The target is endolysin.

Target sequence: MAINEQNRKAFLDTLAWSEIGKALLALSDDGYNVICGSTPWKPILFTSYADHPRRLIALNPTLSSTAAGRYQLLARYFDAYKKLLNLPDFSPASQDAIALQQIKERGALADIDAGRFDIAVGKVRNIWASLPGAGYGQRENKLEILRAQFAAAGGMLA

Starting minibinder sequence: QRYIDFRNFSKSELLNFARSASKGKFREVPGSQVRSFIDALEAKGLSKEEISEIIEFMLKAAS

Here is the predicted structure of the unmutated complex.
């Protein structure tokens, strides 16, 4: 199966739409500088891509998140993938590289390249909790809506 | 490890959940779990200003 860069870009755009939302994407550096806890009326944005911002938000005494960036990556996962991929920073290019590596690890790159969108989502939904079927208590987008976003972003469906 | 379904929480349960935040050791959750908590606060009728104050508290409590 040939690599489809257009489909890969469209899939990443769809993930960003799902994780960040249209309003915050427009109010930030296309989601790349968004800190977890941001809202459309009060974005929380970081200013340097030299490193993951590592800002912690505590939901309760035992639950917290450091999620940041276009795909809402936890600081500890950034550390692991920075080492694995020999990345220099948390720039947009580094964030994209990490997301694609996570997709590759779930075996979904070939599905994305071929336009098998629904299959690809099913394989990666454990990584991004906004994807349908990820679990209770999270905001889930309907699969048909995500498929439309993929196509609108230039993705070619099989 | 399960995501918390905040949609089933009452307004008072959500407020108590946020007020219990501390600097203790935390189990990390996806960013979308934080977003779903914020959405639940909004669904229970909290104003944008009240939600922002809670978010600021949760950020400060973790530092």
């Amino acid at each position: 199966m040939a690599i489809n860069e257009q489909n890969r870009k469209a899939f990443l755009d769809t993930l960003a739409w799902s994780e960040i939302g249209k309003a915050l994407l427009a109010l930030s550096d296309d989601g790349y500088n968004v800190i977890c806890g941001s809202t459309p009326w009060k974005p929380i944005l970081f200013t340097s891509y030299a490193d993951h911002p590592r800002r912690l938000i505590a939901l309760n005494p035992t639950l917290s998140s450091t999620a940041a960036g276009r795909y809402q990556l936890l600081a500890r996962y950034f550390d692991a993938y920075k080492k694995l991929l020999n990345l220099p920073d948390f720039s947009p290019a580094s964030q994209d590289a990490i997301a694609l590596q996570q997709i590759k690890e779930r075996g979904a790159l070939a599905d994305i390249d071929a336009g098998r969108f629904d299959i690809a989502v099913g394989k990666v939904r454990n990584i991004w909790a906004s994807l349908p079927g990820a679990g209770y208590g999270q905001r889930e987008n309907k699969l048909e809506i995500l498929r439309a976003q993929f196509a609108a972003a230039g993705g070619m469906l099989a | 490890q399960r995501y918390i379904d905040f949609r089933n929480f009452s307004k008072s349960e959500l407020l108590n959940f946020a007020r219990s935040a501390s600097k203790g050791k935390f189990r990390e959750v996806p960013g979308s779990q934080v977003r779903s908590f914020i959405d639940a606060l909004e669904a229970k009728g909290l104003s944008k200003e009240e939600i922002s104050e809670i978010i600021e508290f949760m950020l400060k409590a973790a530092s």

However plausible they look, all structures and binding effects described here are computed, not measured.

Problem: Binder Phe17 rests on target Leu59 and Asn60, while Phe26 lies across target Leu56, Ala58 and Pro61 through Ser64. What do Phe17Val and Phe26Tyr do?

Solution: Predicted affinity is about unchanged, so the starting design stays. Tyr26 covers the same patch, while Val17 keeps Leu59 but leaves Asn60, suggesting that this contact is dispensable.

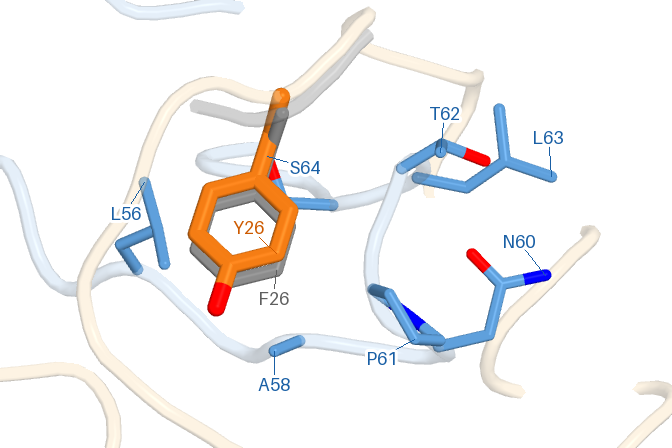
Phe26Tyr near target Leu56, Ala58 and Leu63, with the old side chain gray, the new one orange and target residues blue. Each close-up shows one of several predicted models, with close polar atoms joined by dashes; only those that persist from model to model count as bonds in the text.

Problem: In the binder's third helix, Ile51 touches target Trp41 and Leu59 touches target Ile57. How does a mutant with Ile51Thr and Leu59Glu fare?

Solution: It is expected to reduce affinity and is dropped. It cannot be placed reliably on the target, so its contacts are unknown. Polar side chains probably suit these hydrophobic partners poorly.

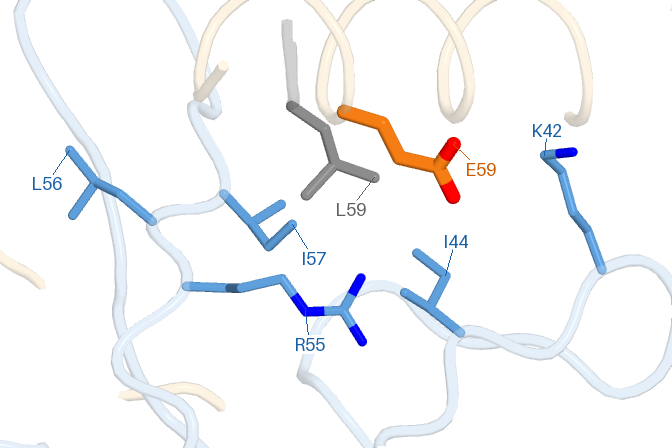
Leu59Glu near target Arg55, Leu56 and Ile57.

Problem: Binder Val29 touches target Leu63, and its backbone hydrogen-bonds to Ser64 and Ser65. Binder Gln33 only grazes target Leu59, Gly137 and Gln138. What follows from Val29Tyr and Gln33Lys?

Solution: The pair is expected to reduce affinity and is not kept. No dependable binding mode emerges. Tyrosine may be too bulky where the backbones meet, though the lysine could also contribute.

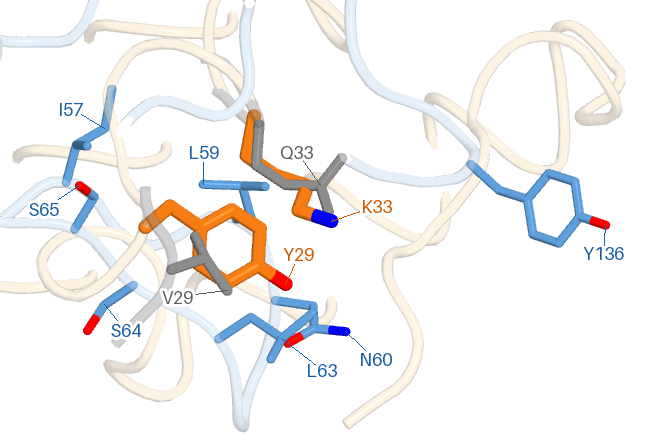
Val29Tyr and Gln33Lys, laid onto the earlier pose, near target Leu59, Leu63 and Ser64.

Problem: Binder Arg27 touches target Leu63 and pairs with the backbone of Thr62 and Ser64, while binder Ser52 hydrogen-bonds to target Trp41. What about Arg27Val with Ser52Asp?

Solution: This mutant is expected to enhance affinity and becomes the best design so far. Val27 keeps the backbone pairing, and Asp52 keeps the Trp41 bond while reaching target Lys42. Valine's preference for extended backbones may help, as may a negative charge near lysine.

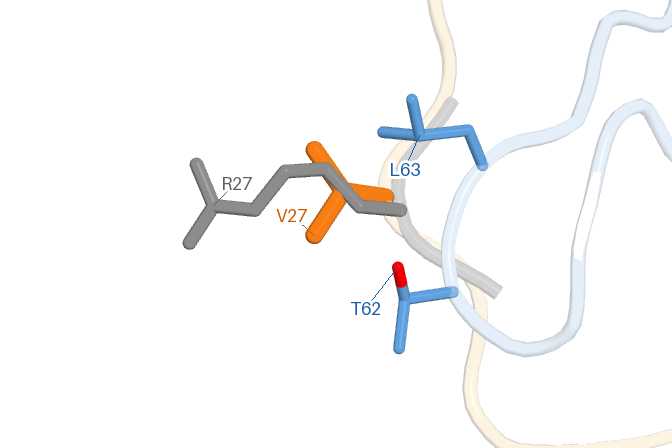
Arg27Val beside target Thr62 and Leu63.

Problem: Binder Phe26 still covers the patch around target Leu63, and Ile51 still meets target Trp41. What happens with Phe26Gln and Ile51Phe?

Solution: Reduced affinity is expected, so neither is retained. Gln26 touches Thr62 and hydrogen-bonds to Ser64, while Phe51 meets target Thr39 and Trp41. Binder Pro30 and Val34 lose contacts, so the larger ring at 51 may shift the binder, although the glutamine could also be responsible.

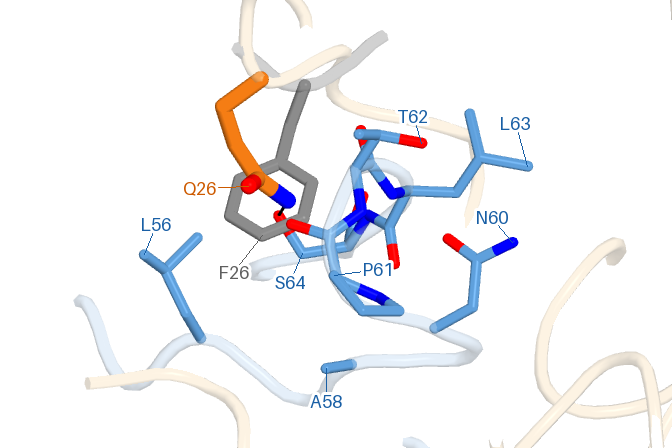
Phe26Gln near target Leu56, Thr62 and Ser64.

Problem: Binder Asp52 contacts target Trp41 and Lys42, and binder Leu59 lies against target Arg55 and Ile57. What is the effect of Asp52Thr and Leu59Glu?

Solution: They are expected to reduce affinity and are discarded. Thr52 keeps both partners, and Glu59 even forms a salt bridge with Arg55. That bridge may not repay the cost of holding a charge against Ile57, and losing the charge at 52 may also matter.

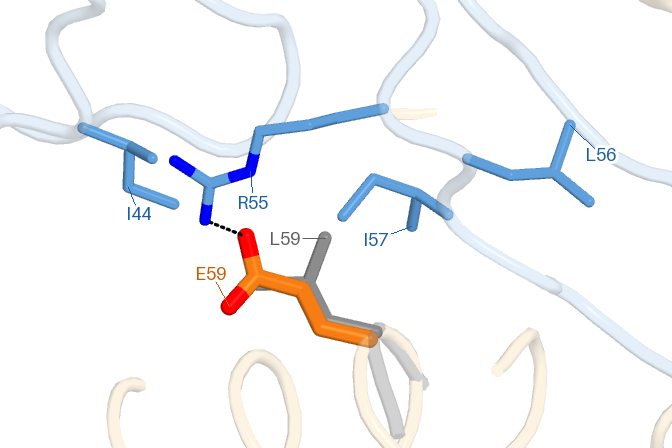
Leu59Glu beside target Ile44, Arg55 and Ile57.

Problem: Binder Ala21, in a loop, touches target Ala58, and binder Leu59 again starts against target Arg55 and Ile57. How do Ala21Glu and Leu59Ile fare?

Solution: They are expected to enhance affinity, and both carry forward. Glu21 only brushes target Pro61, while Ile59 keeps Ile57 and leaves Arg55. Isoleucine preserves the hydrophobic pairing, but the contacts do not explain the gain.

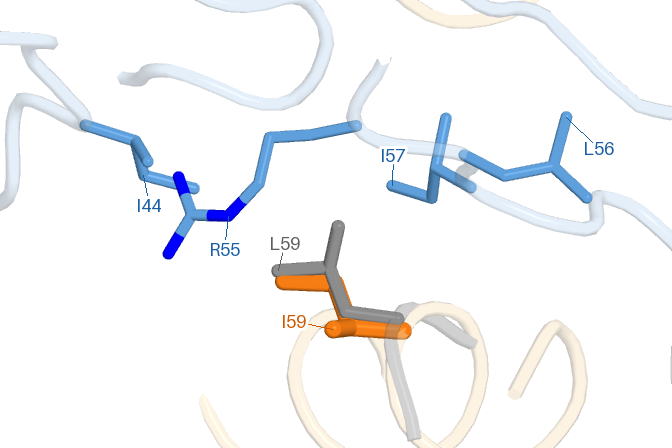
Leu59Ile near target Arg55 and Ile57.

Problem: Binder Tyr3 rests on target Tyr136, and Phe26 spans target Leu56, Ala58 and Pro61 through Ser64. What comes of Tyr3Phe with Phe26Pro?

Solution: Enhanced affinity is expected, making this the best design so far. Phe3 moves onto target Ala129, Pro26 scarcely reaches Thr62, and binder Ser22 gains a hydrogen bond to that threonine. The broad aromatic contact at 26 thus appears unnecessary. Proline may stiffen the loop, and phenylalanine may suit the nonpolar alanine.

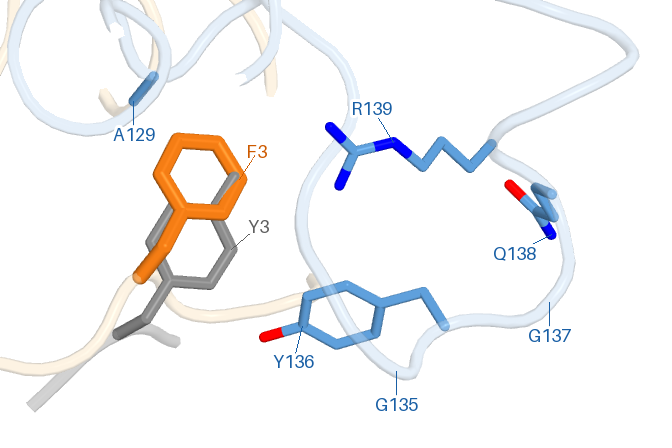
Tyr3Phe near target Ala129, Tyr136 and Gln138.

Problem: Binder Ala18 skims target Leu59 and Asn60, while Val29 touches target Leu63 and bonds through its backbone to Ser64 and Ser65. What do Ala18Met and Val29Ala change?

Solution: Little change in affinity is expected, and neither is adopted. Met18 stays peripheral, and Ala29 keeps valine's contacts. Given the earlier tyrosine mutant, position 29 seems to need its backbone bonds and a compact side chain.

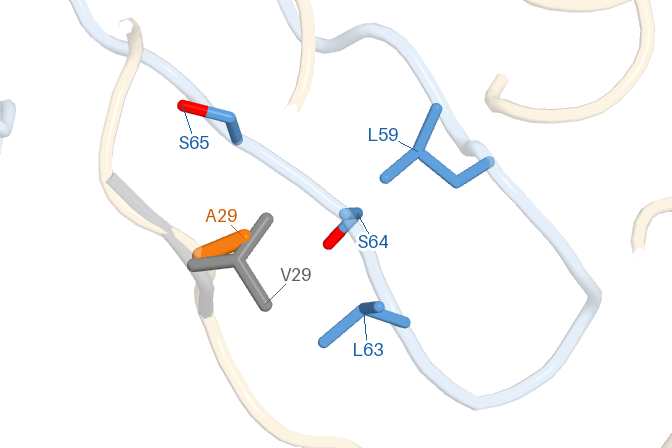
Val29Ala beside target Leu63, Ser64 and Ser65.

Problem: Binder Val34 nestles among target Cys36, Ile57 and Leu59. Binder Met58 lies along target Ile57 through Leu59, pairing backbones with Ala58. What results from Val34Ser and Met58Lys?

Solution: This mutant is expected to reduce affinity greatly and is set aside. Ser34 makes only glancing contact, and Lys58 loses Ile57 and the backbone bond. Polar replacements probably leave this hydrophobic patch poorly covered.

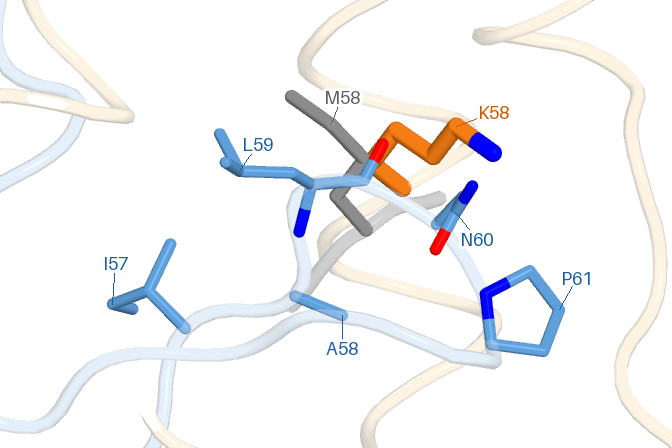
Met58Lys near target Ile57, Ala58 and Leu59.

Problem: In the binder's second helix, Gln33 grazes target Leu59 and Arg35 hydrogen-bonds to the backbone of target Glu19. What about Gln33Asn and Arg35His?

Solution: A large reduction in affinity is expected, so the best design so far stands. The mutant's placement is too uncertain to give contacts. Histidine may be too short to replace arginine's bond, though an effect at 33 cannot be excluded.

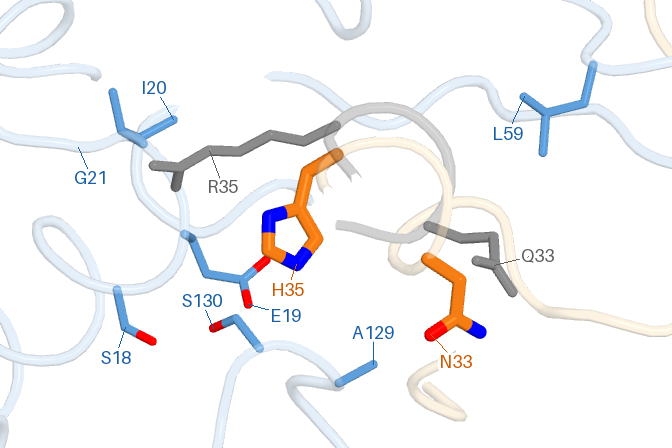
Arg35His and Gln33Asn, laid onto the earlier pose, near target Ser18, Glu19 and Leu59.

Problem: Binder Arg7 touches target Gln138, and Ile38 sits against target Gly37. How does the mutant with Arg7Gln and Ile38Met compare?

Solution: It is expected to reduce affinity sharply and is dropped. Both new residues keep their partners, although binder Pro30 leaves target Ala129 and binder Val34 leaves target Ile57. These modest changes do not readily explain so large an effect.

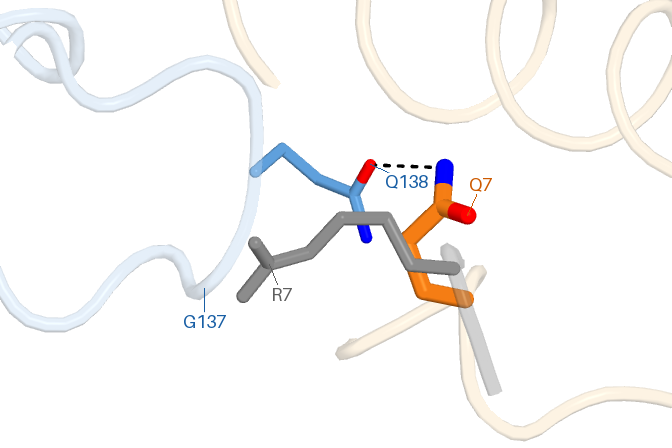
Arg7Gln beside target Gly137 and Gln138.

Problem: Binder Ser22 hydrogen-bonds to target Thr62. Binder Glu28 bonds to target Thr66, touches Leu74 and forms a salt bridge with Arg76. What do Ser22Thr and Glu28Asp do?

Solution: They are expected to reduce affinity and are not kept. Asp28 retains its partners and adds hydrogen bonds, but Thr22 merely touches Thr62. Losing serine's bond may be the cost, or the shorter aspartate may tug the loop out of position.

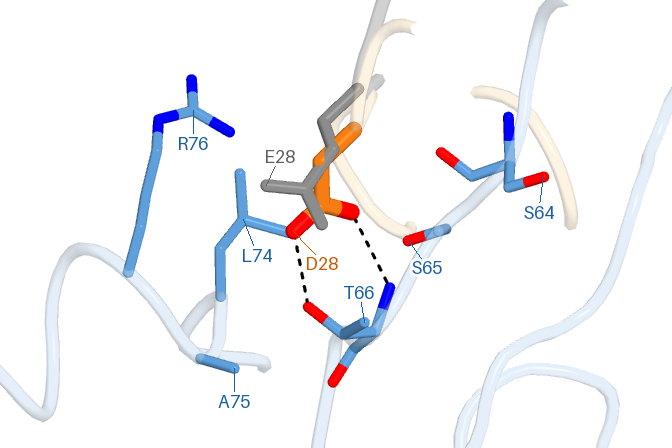
Glu28Asp near target Thr66, Leu74 and Arg76.

Problem: Binder Ser32 lightly contacts target Glu19, Ala129 and Ser130, while binder Arg35 bonds to the Glu19 backbone. What follows from Ser32Thr and Arg35Ile?

Solution: Greatly reduced affinity is expected, and the mutant is discarded. No trustworthy arrangement of the complex is found. Isoleucine's side chain cannot donate a hydrogen bond, which again suggests that Arg35 matters, although it is never changed alone.

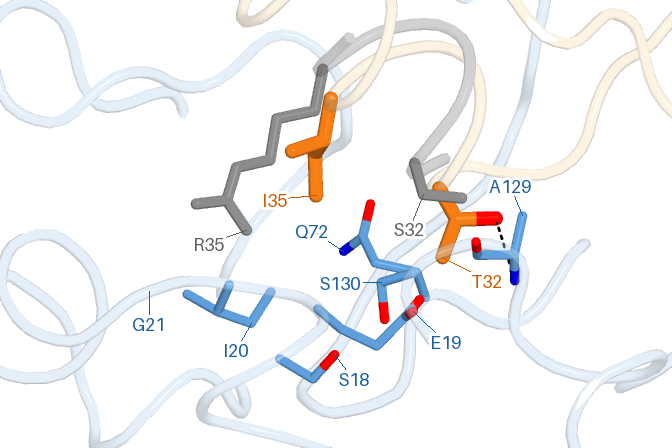
Arg35Ile and Ser32Thr near target Glu19, Ala129 and Ser130.

Problem: Binder Ser22 bonds to target Thr62, and binder Phe37 leans on target Leu59. What happens with Ser22Phe and Phe37Met?

Solution: The substitutions are expected to reduce affinity substantially, so neither stays. Met37 still meets Leu59, while Phe22 touches Thr62 and bonds to it only through the backbone. The loop may prefer a small serine, and methionine may fill the ring's space poorly.

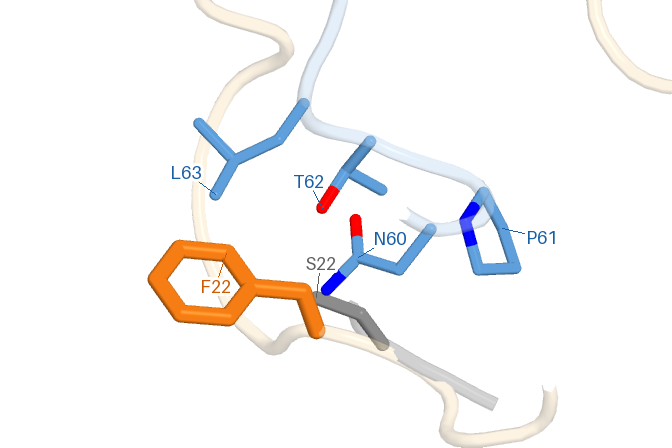
Ser22Phe beside target Pro61 and Thr62.

Problem: Binder Phe3 touches target Ala129, and Phe17 covers target Leu59, Asn60 and Leu63. What is the effect of Phe3Tyr with Phe17Leu?

Solution: This pair is expected to reduce affinity greatly and is not adopted. Tyr3 shifts to target Tyr136 through Gln138, bonding to the Gln138 backbone, while Leu17 keeps only Leu59. Since valine at 17 is tolerated in an earlier mutant, the tyrosine is suspect, but that comparison involves a different background.

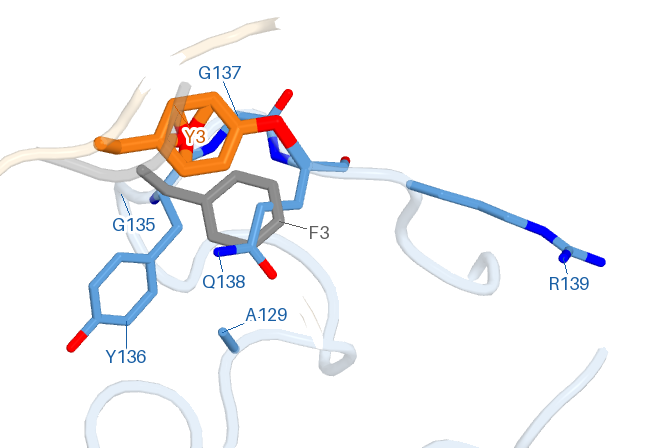
Phe3Tyr near target Ala129, Tyr136 and Gln138.

The best design overall carries Tyr3Phe, Ala21Glu, Phe26Pro, Arg27Val, Ser52Asp and Leu59Ile. Together they are expected to enhance affinity greatly over the start, and the interface is modelled with confidence.

Final sequence: QRFIDFRNFSKSELLNFARSESKGKPVEVPGSQVRSFIDALEAKGLSKEEIDEIIEFMIKAAS

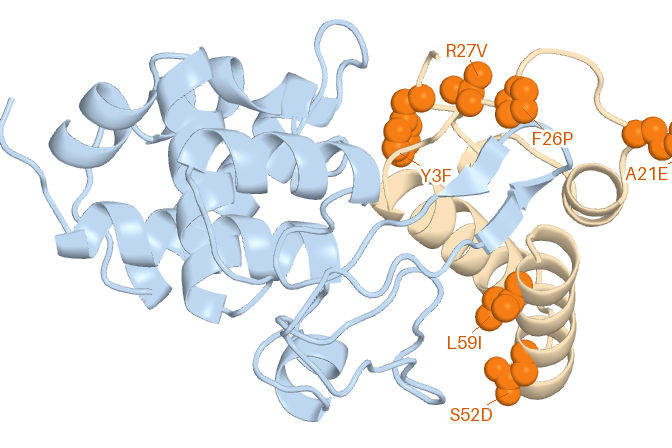
The final complex, with the target pale blue, the binder pale orange and side chains that differ from the start as orange spheres.

Because the substitutions come in pairs, preferences at single positions remain inferences. The predictions favor a binder loop whose backbone pairs with target Thr62 and Ser64, with valine at 27 and a compact residue at 29. Around it, they favor serine at 22 bonding to target Thr62 and glutamate at 28 reaching target Arg76, while position 26 accepts proline in place of an aromatic ring.

They also favor hydrophobic cover for target Ile57 and Leu59, supplied by binder Val34, Phe37, Met58 and Ile59. Binder Ile51 and Asp52 engage target Trp41, binder Phe3 meets target Ala129, and binder Arg35 offers a long hydrogen-bond donor to the backbone of target Glu19. Binder Arg7 and Ile38 appear worth keeping, for unclear reasons.

The predictions disfavor polar or charged residues at binder positions 34, 58 and 59, bulky rings at 22, 29 and 51, tyrosine at 3, and shorter replacements for Arg35. An added salt bridge or hydrogen bond does not by itself promise higher predicted affinity.